# Designing a helical binder for a DUF4248 domain

The site on this DUF4248 domain-containing protein from Bacteroidaceae posed a problem of mixed chemistry. Flexible, positively charged side chains lay beside exposed hydrophobic ones, so a binder had to cover greasy surface while replacing any water it stripped from the charges.

Target sequence: MKTEKEEAEEEPFVIRPYLKSELAHKYNPHLPLIYAMQKLRGWIRNNKELYDAMYSGGEGKNDHAYSSRQVRLIVKFLDEP

Starting minibinder, 79 residues: NELKELKKKKKELKKRFQAVAEIFKEMEDEIQEEAEKDPGKKEEAEEDLKELEMLYEYVGSAFDDALDVVEKKIEEVEQ

Predicted structure:
């Protein structure tokens, strides 16, 4: 008998660019979106190594999406959503 | 004293950013409530929410920049 998790669960997480709101939702799907975005931003900032690496590569803080490089870093430090 | 004041400013910036997030959340709720009352405005509400998310990201980056400045000054004083 398959577990409910195996049958009903999400697609594997794919490393690709995501809108910052999109990735925030994946990490906290039950929070209001603004709070989910706030929480992910806080997690990234509270990890100095991650935060510094995120912005050493030319991506801007004002960008609306995380690049594939940034997503890979986020998953490395925070695990998959 | 300088270090203590800088740490106080860092804490205050974080607190004020949290307060801003709460205002954006209230605005998000208002947009969603309006769409619930009038299904004909659902598409307009989706666009308004996207704009709100983009503005929140912009404000967040400004707070991150302000925090970066304060944290750099703290590091300089601590050396």
């Amino acid at each position: 008998m398959k577990t409910e998790k195996e049958e009903a669960e999400e697609e594997p997480f794919v490393i690709r660019p995501y809108l910052k709101s999109e990735l925030a939702h994946k990490y906290n799907p039950h929070l209001p979106l603004i709070y989910a975005m706030q929480k992910l931003r806080g997690w990234i900032r509270n990890n100095k190594e991650l935060y510094d690496a995120m912005y050493s590569g030319g991506e801007g803080k004002n960008d609306h999406a995380y690049s594939s490089r940034q997503v890979r870093l986020i998953v490395k430090f925070l695990d998959e959503p | 004293n300088e270090l203590k004041e800088l740490k106080k400013k860092k804490k205050e910036l974080k607190k004020r950013f949290q307060a801003v997030a709460e205002i954006f959340k209230e605005m998000e709720d208002e947009i969603q409530e309006e769409a619930e009352k009038d299904p004909g405005k659902k598409e307009e509400a989706e666009e308004d929410l996207k704009e709100l998310e983009m503005l929140y990201e912009y404000v967040g980056s400004a707070f991150d920049d302000a925090l970066d400045v304060v944290e750099k000054k703290i590091e300089e004083v601590e050396q």

All structures and binding changes described here were computed, and none was confirmed by measurement. A script chose the replacements, and each trial modified the incumbent, the best design to that point. Replacements always came in groups, so individual causes could only be inferred. Residues belong to the binder unless identified as the target's.

## 1. Glu57→Met and Asp68→Gly

Predicted engagement of the target waned sharply with Glu57→Met and Asp68→Gly. Both sites lay on helix 2. Met57 touched target Lys20 and His64 but gave up the glutamate's contacts with target Met37 and Arg41. Gly68 forfeited salt bridges to target Arg45 and Lys61 and a hydrogen bond to target Tyr51. Removing two acids from opposite a basic surface was probably costly.

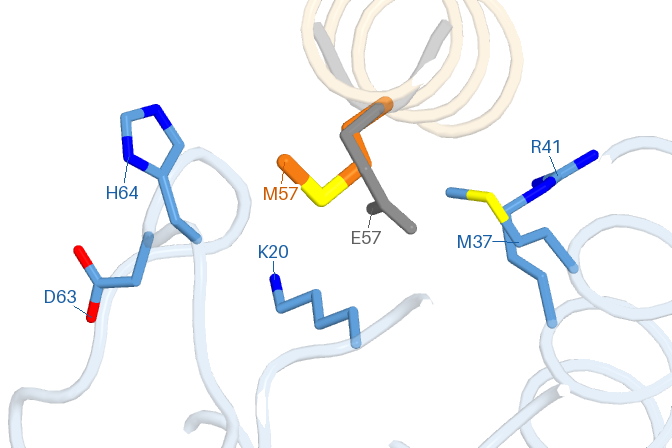
Glu57→Met near target Lys20, Met37, Arg41 and His64, with the old side chain gray, the new one orange and target residues blue. Throughout, dashed lines are the polar contacts of just the one model drawn; some don't hold up in repeat predictions, and the text doesn't count them.

## 2. Phe24→Ala and Glu57→Pro

Phe24→Ala with Glu57→Pro was likely to be highly detrimental to binding. On helix 1, Ala24 still met target Ile34, though with a much smaller side chain. Pro57 kept only the contact with target Lys20. Proline lacks a backbone amide hydrogen and may also have distorted helix 2.

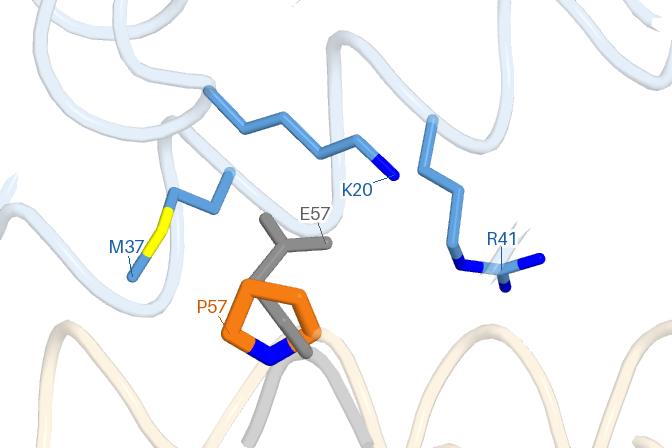
Glu57→Pro with target Lys20, Met37 and Arg41.

## 3. Lys25→Arg and Glu28→Asp

Under Lys25→Arg and Glu28→Asp, the modelled interaction was disfavoured. On helix 1, Arg25 left target Pro32, reached target Ile34 and hydrogen-bonded to target Tyr35. Asp28 rested against target Ile34, as the glutamate had. These contacts offered no clear explanation for the decline.

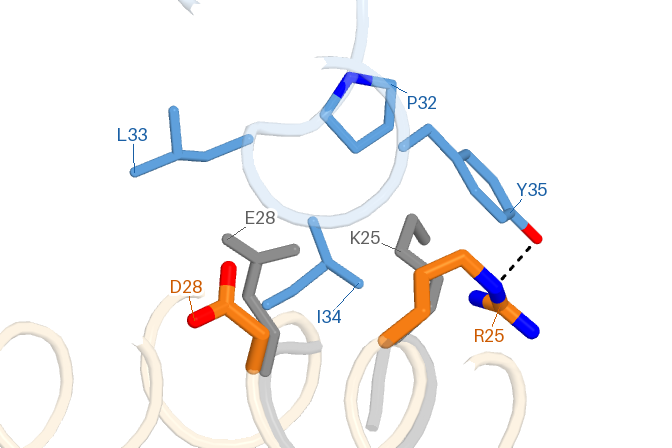
Lys25→Arg and Glu28→Asp beside target Pro32, Leu33, Ile34 and Tyr35.

## 4. Phe17→Asp and Met54→Asp

Given Phe17→Asp and Met54→Asp, the variant was expected to surpass the incumbent in binding, and it took its place. On helix 1, Phe17 had lain against target Arg41, whereas Asp17 formed a salt bridge with it. On helix 2, Asp54 preserved the methionine's contact with target His64. Meanwhile Glu57 lost its own bridge to target Arg41 and hydrogen-bonded to target His64. The added negative charge plausibly suited the basic site.

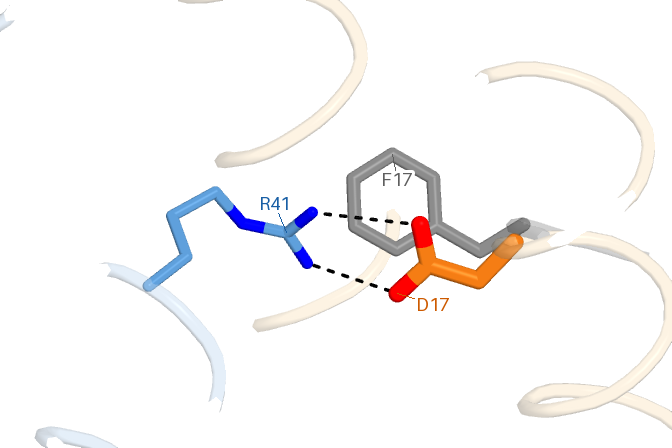
Phe17→Asp opposite target Arg41.

## 5. Asp64→Ile and Leu67→Tyr

With Asp64→Ile and Leu67→Tyr, computed engagement fell steeply, and no reliable complex emerged. On helix 2, Asp64 had paired with target Arg41 and Arg45, while Leu67 leaned on the latter. An isoleucine side chain could offer these arginines no hydrogen bonds, and tyrosine may have crowded the site.

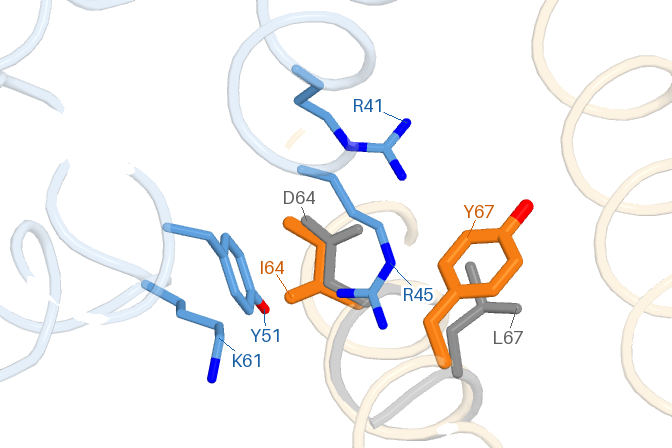
Asp64→Ile and Leu67→Tyr, overlaid on the incumbent's pose, with target Arg41, Arg45, Tyr51 and Lys61.

## 6. Glu28→Ile, Asp68→Glu and Glu71→Gln

Together, Glu28→Ile, Asp68→Glu and Glu71→Gln were predicted to harm binding severely, leaving the binder's placement uncertain. Glu28 had touched target Ile34, and both Asp68 and Glu71 had formed salt bridges with target Arg45. Lengthening one acid and neutralising the other may have upset that arrangement.

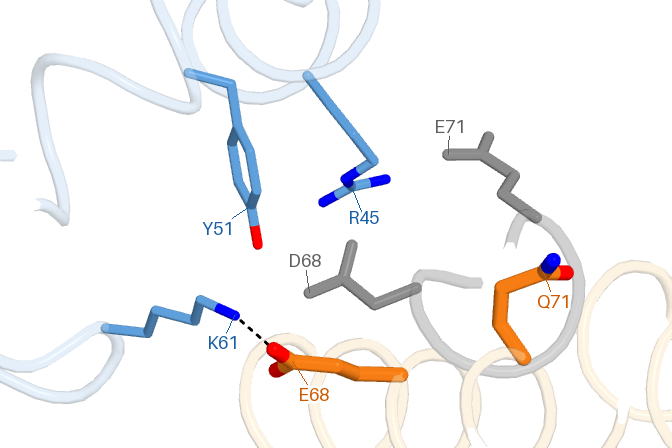
Asp68→Glu and Glu71→Gln near target Arg45, Tyr51 and Lys61.

## 7. Phe24→Tyr and Asp64→Phe

Interaction was strongly disfavoured in the prediction for Phe24→Tyr and Asp64→Phe, which yielded no trustworthy binding mode. Tyr24 added a hydroxyl to the ring that had covered target Ile34. Phe64 put a large nonpolar group where target Arg41 and Arg45 had found a polar partner, probably the more disruptive change.

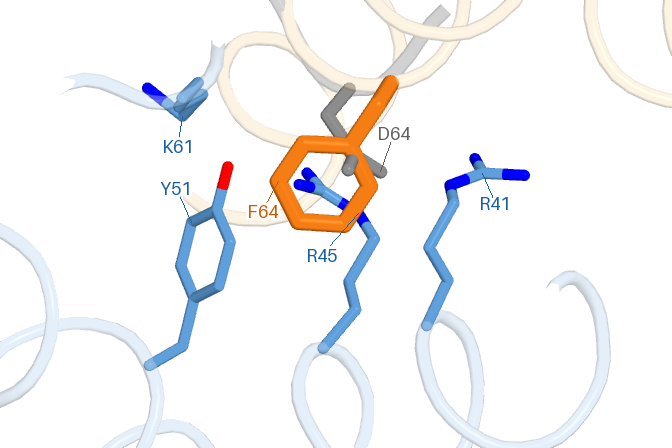
Asp64→Phe, overlaid on the incumbent's pose, among target Arg41, Arg45, Tyr51 and Lys61.

## 8. Gly60→Leu and Asp68→Asn

The variant carrying Gly60→Leu and Asp68→Asn was expected to fall short of the incumbent. Leu60, on helix 2, kept the backbone hydrogen bond to target Arg41 and added packing against it. Asn68 hydrogen-bonded to target Arg45 and Tyr51, but the salt bridges to target Arg45 and Lys61 disappeared. This suggested that charge mattered at position 68.

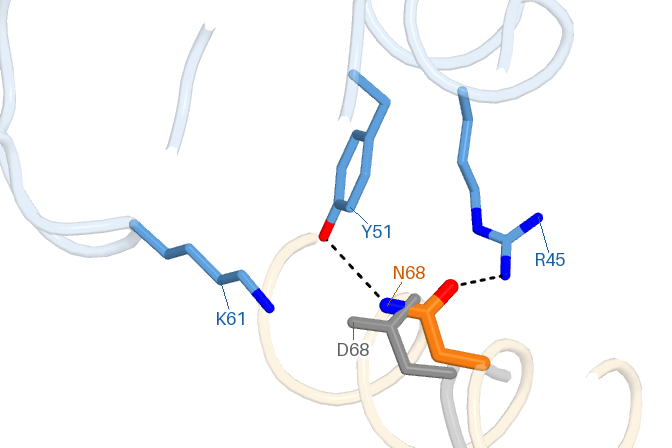
Asp68→Asn with target Arg45, Tyr51 and Lys61.

## 9. Tyr58→Ile and Asp64→Ser

Modelled engagement dropped markedly after Tyr58→Ile and Asp64→Ser, and the complex could not be placed with confidence. Tyr58, on helix 2, had only grazed target Asn62. Serine, though polar, was perhaps too short to serve target Arg41 and Arg45 as Asp64 had. The branched isoleucine may also have weakened the helix.

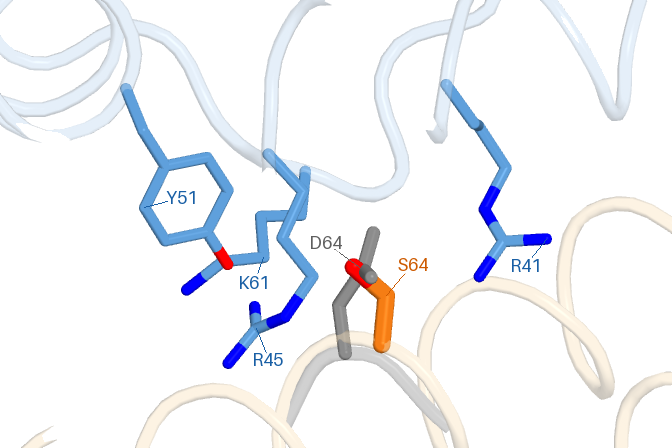
Asp64→Ser, overlaid on the incumbent's pose, near target Arg41, Arg45, Tyr51 and Lys61.

## 10. Glu57→Asp and Phe63→Arg

Glu57→Asp with Phe63→Arg was likely to be very damaging to binding, and gave no dependable pose. Glu57 had spanned target Met37 and His64, a distance aspartate might not cover. Phe63, on helix 2, had scarcely met target Arg41, and its replacement brought a like charge near that residue.

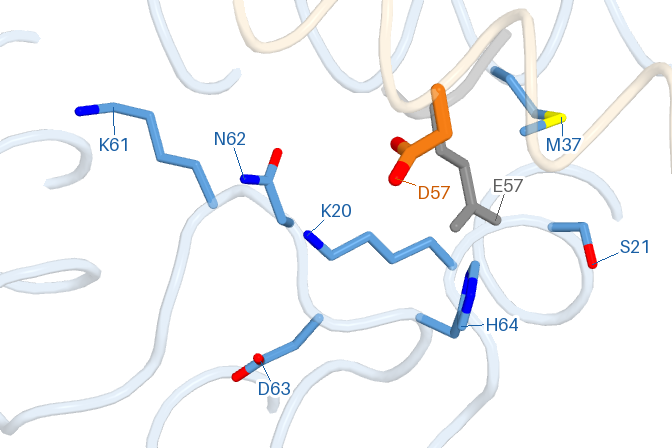
Glu57→Asp, overlaid on the incumbent's pose, with nearby target residues including Lys20, Met37 and His64.

## 11. Tyr56→Phe and Glu57→Lys

Under Tyr56→Phe and Glu57→Lys, predicted interaction was heavily disfavoured, with no convincing docked structure. Tyr56, on helix 2, had covered target Ile34, Met37 and Gln38 and hydrogen-bonded to target Arg41. Phenylalanine lacked its hydroxyl, while Lys57 reversed a charge near target Lys20 and probably met repulsion.

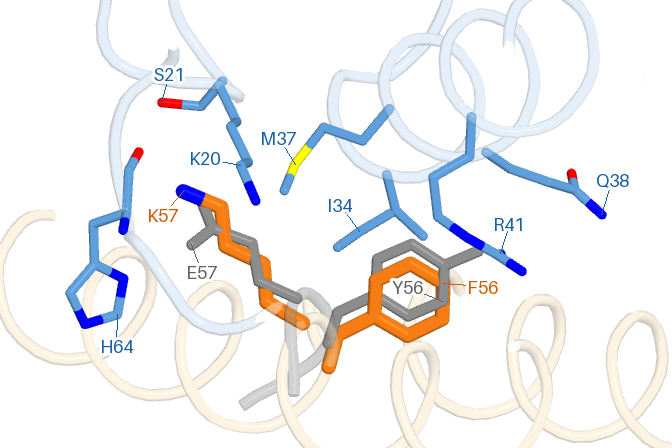
Tyr56→Phe and Glu57→Lys, overlaid on the incumbent's pose, with target Lys20, Ile34, Met37, Gln38, Arg41 and His64.

## 12. Asp17→Asn and Asp65→Glu

Given Asp17→Asn and Asp65→Glu, binding was expected to be weaker than the incumbent's. Asn17 lost the salt bridge to target Arg41 and found no stable partner. On helix 2, Glu65 merely brushed target Lys61, with which the aspartate had paired. Glu57 switched from target Met37 and His64 to salt bridges with target Lys20 and Arg41, apparently without making up the loss.

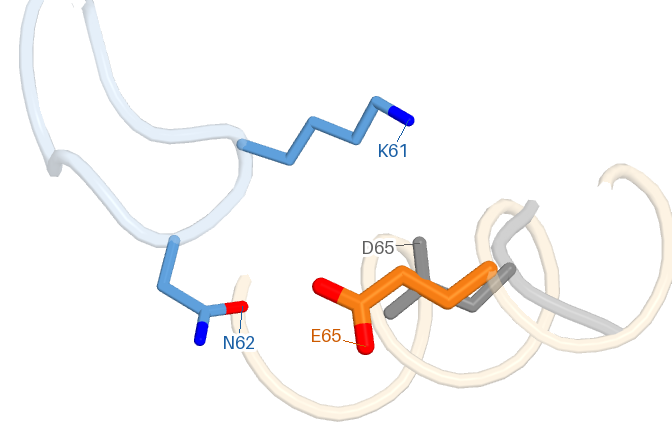
Asp65→Glu beside target Lys61 and Asn62.

## 13. Glu22→Arg, Tyr58→Leu and Asp68→Glu

Computed engagement waned greatly with Glu22→Arg, Tyr58→Leu and Asp68→Glu, and the binding geometry was unresolved. Glu22, on helix 1, and Tyr58 had made only marginal contact, with target Tyr35 and Asn62 respectively. Suspicion therefore fell again on Glu68, possibly too long to fit among target Arg45, Tyr51 and Lys61, although Arg22 also added positive charge.

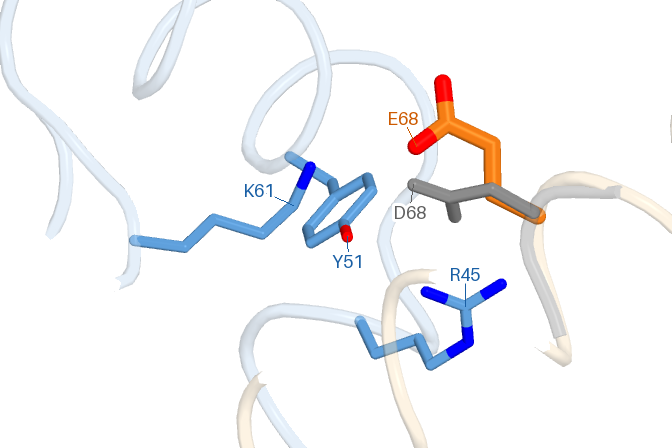
Asp68→Glu, overlaid on the incumbent's pose, with target Arg45, Tyr51 and Lys61.

## 14. Glu53→Val and Ser61→Asp

Glu53→Val with Ser61→Asp was predicted to benefit binding, and this variant became the incumbent. Both sites lay on helix 2. Val53 kept the contacts with target Leu33 and Met37, probably suiting those hydrophobic residues better than a carboxylate did. Asp61 traded a hydrogen bond to target Asn62 for packing against it and gained a salt bridge to target Lys20. Elsewhere, Glu28 acquired a hydrogen bond to the backbone of target Ile34, while Asp65 lost its bridge to target Lys61.

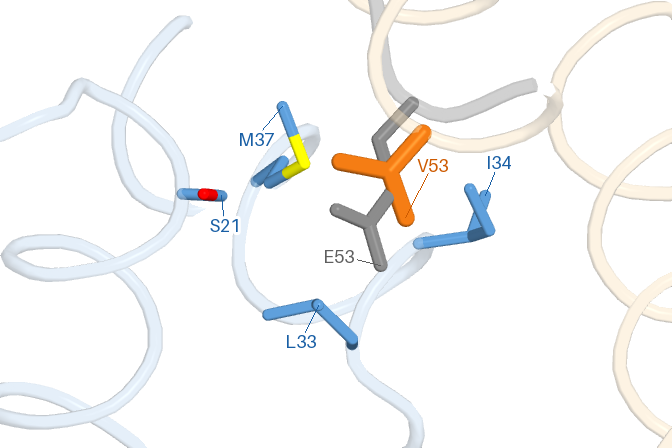
Glu53→Val against target Ser21, Leu33, Ile34 and Met37.

## 15. Lys25→Ala, Gly60→Ser and Asp64→Asn

Under Lys25→Ala, Gly60→Ser and Asp64→Asn, the modelled interaction was favoured, and all three were carried forward. Ala25 lost target Pro32 but stayed against target Ile34 and Tyr35. Ser60 supplemented its backbone hydrogen bond to target Arg41 with one from the side chain. Asn64 gave up the salt bridges, instead lying against target Arg41 and hydrogen-bonding to target Arg45 and Tyr51. Read alongside the isoleucine, phenylalanine and serine variants, this suggested that position 64 needed a polar group of aspartate's size, but not necessarily its charge.

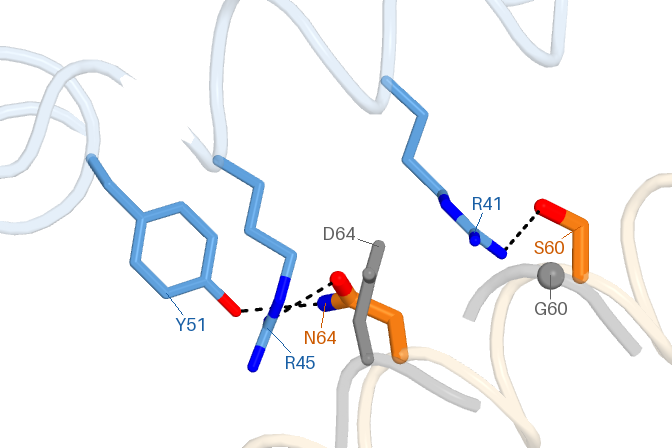
Asp64→Asn and Gly60→Ser with target Arg41, Arg45 and Tyr51.

## 16. Glu57→Gly and Asp65→Ile

With Glu57→Gly and Asp65→Ile, expected binding fell far short of the incumbent's, and no credible complex was obtained. Glycine removed a side chain that had touched target Lys20, Met37 and His64, and may have loosened the helix. Isoleucine could not reproduce Asp65's hydrogen bond to target Asn62.

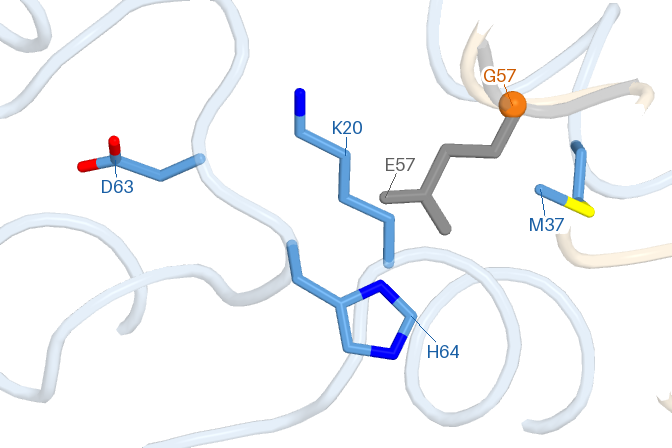
Glu57→Gly, overlaid on the incumbent's pose, near target Lys20, Met37, Asp63 and His64.

## 17. Ala21→Ile and Glu57→Leu

Predicted engagement declined sharply with Ala21→Ile and Glu57→Leu. On helix 1, Ile21 extended the alanine's contact with target Gln38 to target Tyr35. Leu57 retained the glutamate's packing partners but not its hydrogen bond to target His64. Asp61 also lost its salt bridge to target Lys20, and Ser60 its side-chain bond to target Arg41. Nonpolar contact seemed a poor substitute for these polar links.

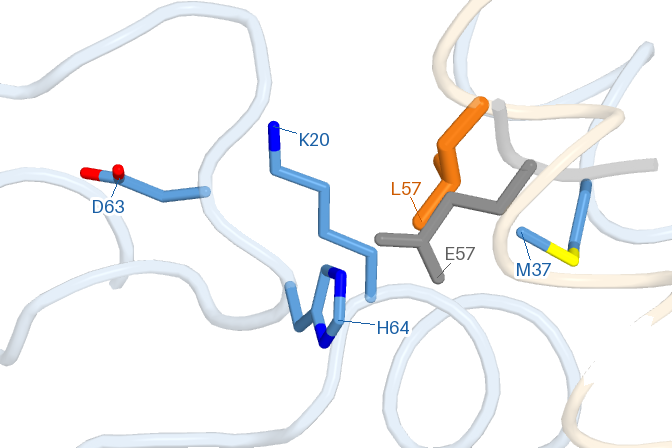
Glu57→Leu among target Lys20, Met37, Asp63 and His64.

## 18. Glu28→Arg, Glu57→Leu and Glu75→Asp

Glu28→Arg, Glu57→Leu and Glu75→Asp were likely to be deeply detrimental to binding, and left the pose in doubt. Glu28 had hydrogen-bonded to the backbone of target Leu33 and Ile34, at the start of a helix, where exposed amides suit an acid far better than arginine. Leu57 again removed a carboxylate. Glu75, on helix 2, had hardly touched target Lys48 and probably mattered less.

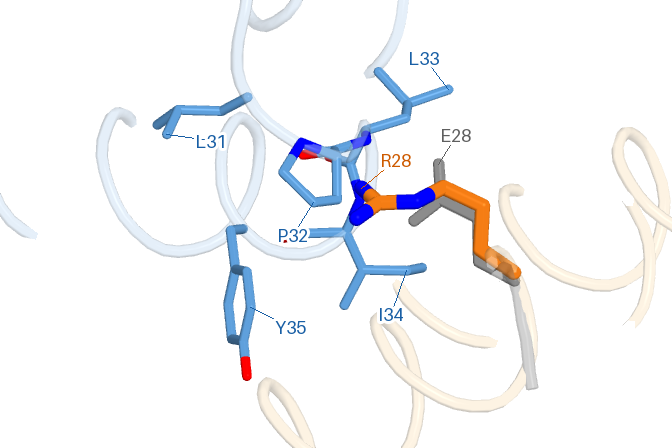
Glu28→Arg, overlaid on the incumbent's pose, beside target Leu31, Pro32, Leu33, Ile34 and Tyr35.

## 19. Glu57→Arg, Asp65→Glu and Glu71→Asp

Under Glu57→Arg, Asp65→Glu and Glu71→Asp, computed interaction was strongly disfavoured, and no reliable arrangement was found. Arg57 brought positive charge toward target Lys20. The other replacements altered the reach of acids that had engaged target Asn62 and Arg45, respectively, and may have compounded the damage.

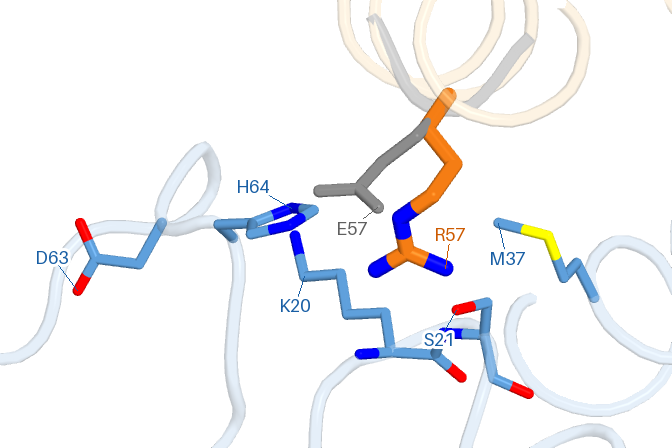
Glu57→Arg, overlaid on the incumbent's pose, with target Lys20, Ser21, Met37, Asp63 and His64.

## The resulting design

The best design came from trial 15 and carried Phe17→Asp, Lys25→Ala, Glu53→Val, Met54→Asp, Gly60→Ser, Ser61→Asp and Asp64→Asn. It was predicted to bind far better than the start, with a confidently modelled interface.

Final sequence: NELKELKKKKKELKKRDQAVAEIFAEMEDEIQEEAEKDPGKKEEAEEDLKELVDLYEYVSDAFNDALDVVEKKIEEVEQ

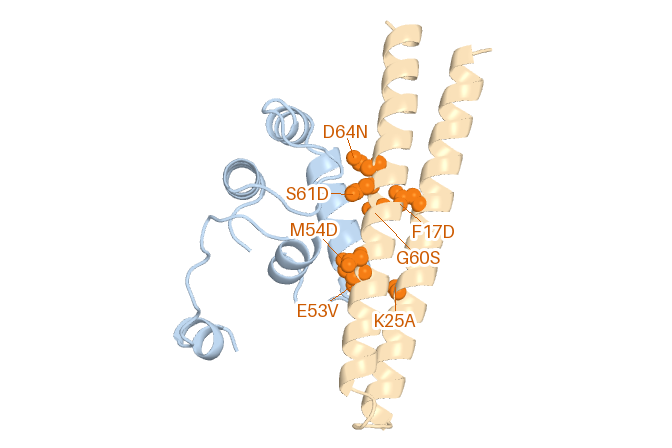
The final complex, with the target pale blue, the binder pale orange and the side chains that differ from the start as orange spheres.

## What this target wants from a binder

The predictions favoured well-placed acids opposite the target's bases: Asp17 at target Arg41, Asp61 at target Lys20, Asp68 at target Arg45 and Lys61, and Glu71 at target Arg45. Every variant that altered Glu57 or Asp68 fared worse, even when the charge was kept, suggesting that length mattered too. The same held for Glu28, which came to meet the backbone of target Leu33 and Ile34.

Around target Arg41, Arg45 and Tyr51, the models favoured compact hydrogen-bonding residues, with serine at 60 and asparagine or aspartate at 64. The hydrophobic patch of target Leu33, Ile34, Tyr35 and Met37 was covered by Phe24, Ala25, Val53 and Tyr56.

With the caution that no replacement was tested alone, the predictions argued against positive charge at 28 or 57, nonpolar side chains at 57 or 64, and lengthening or neutralising Asp68.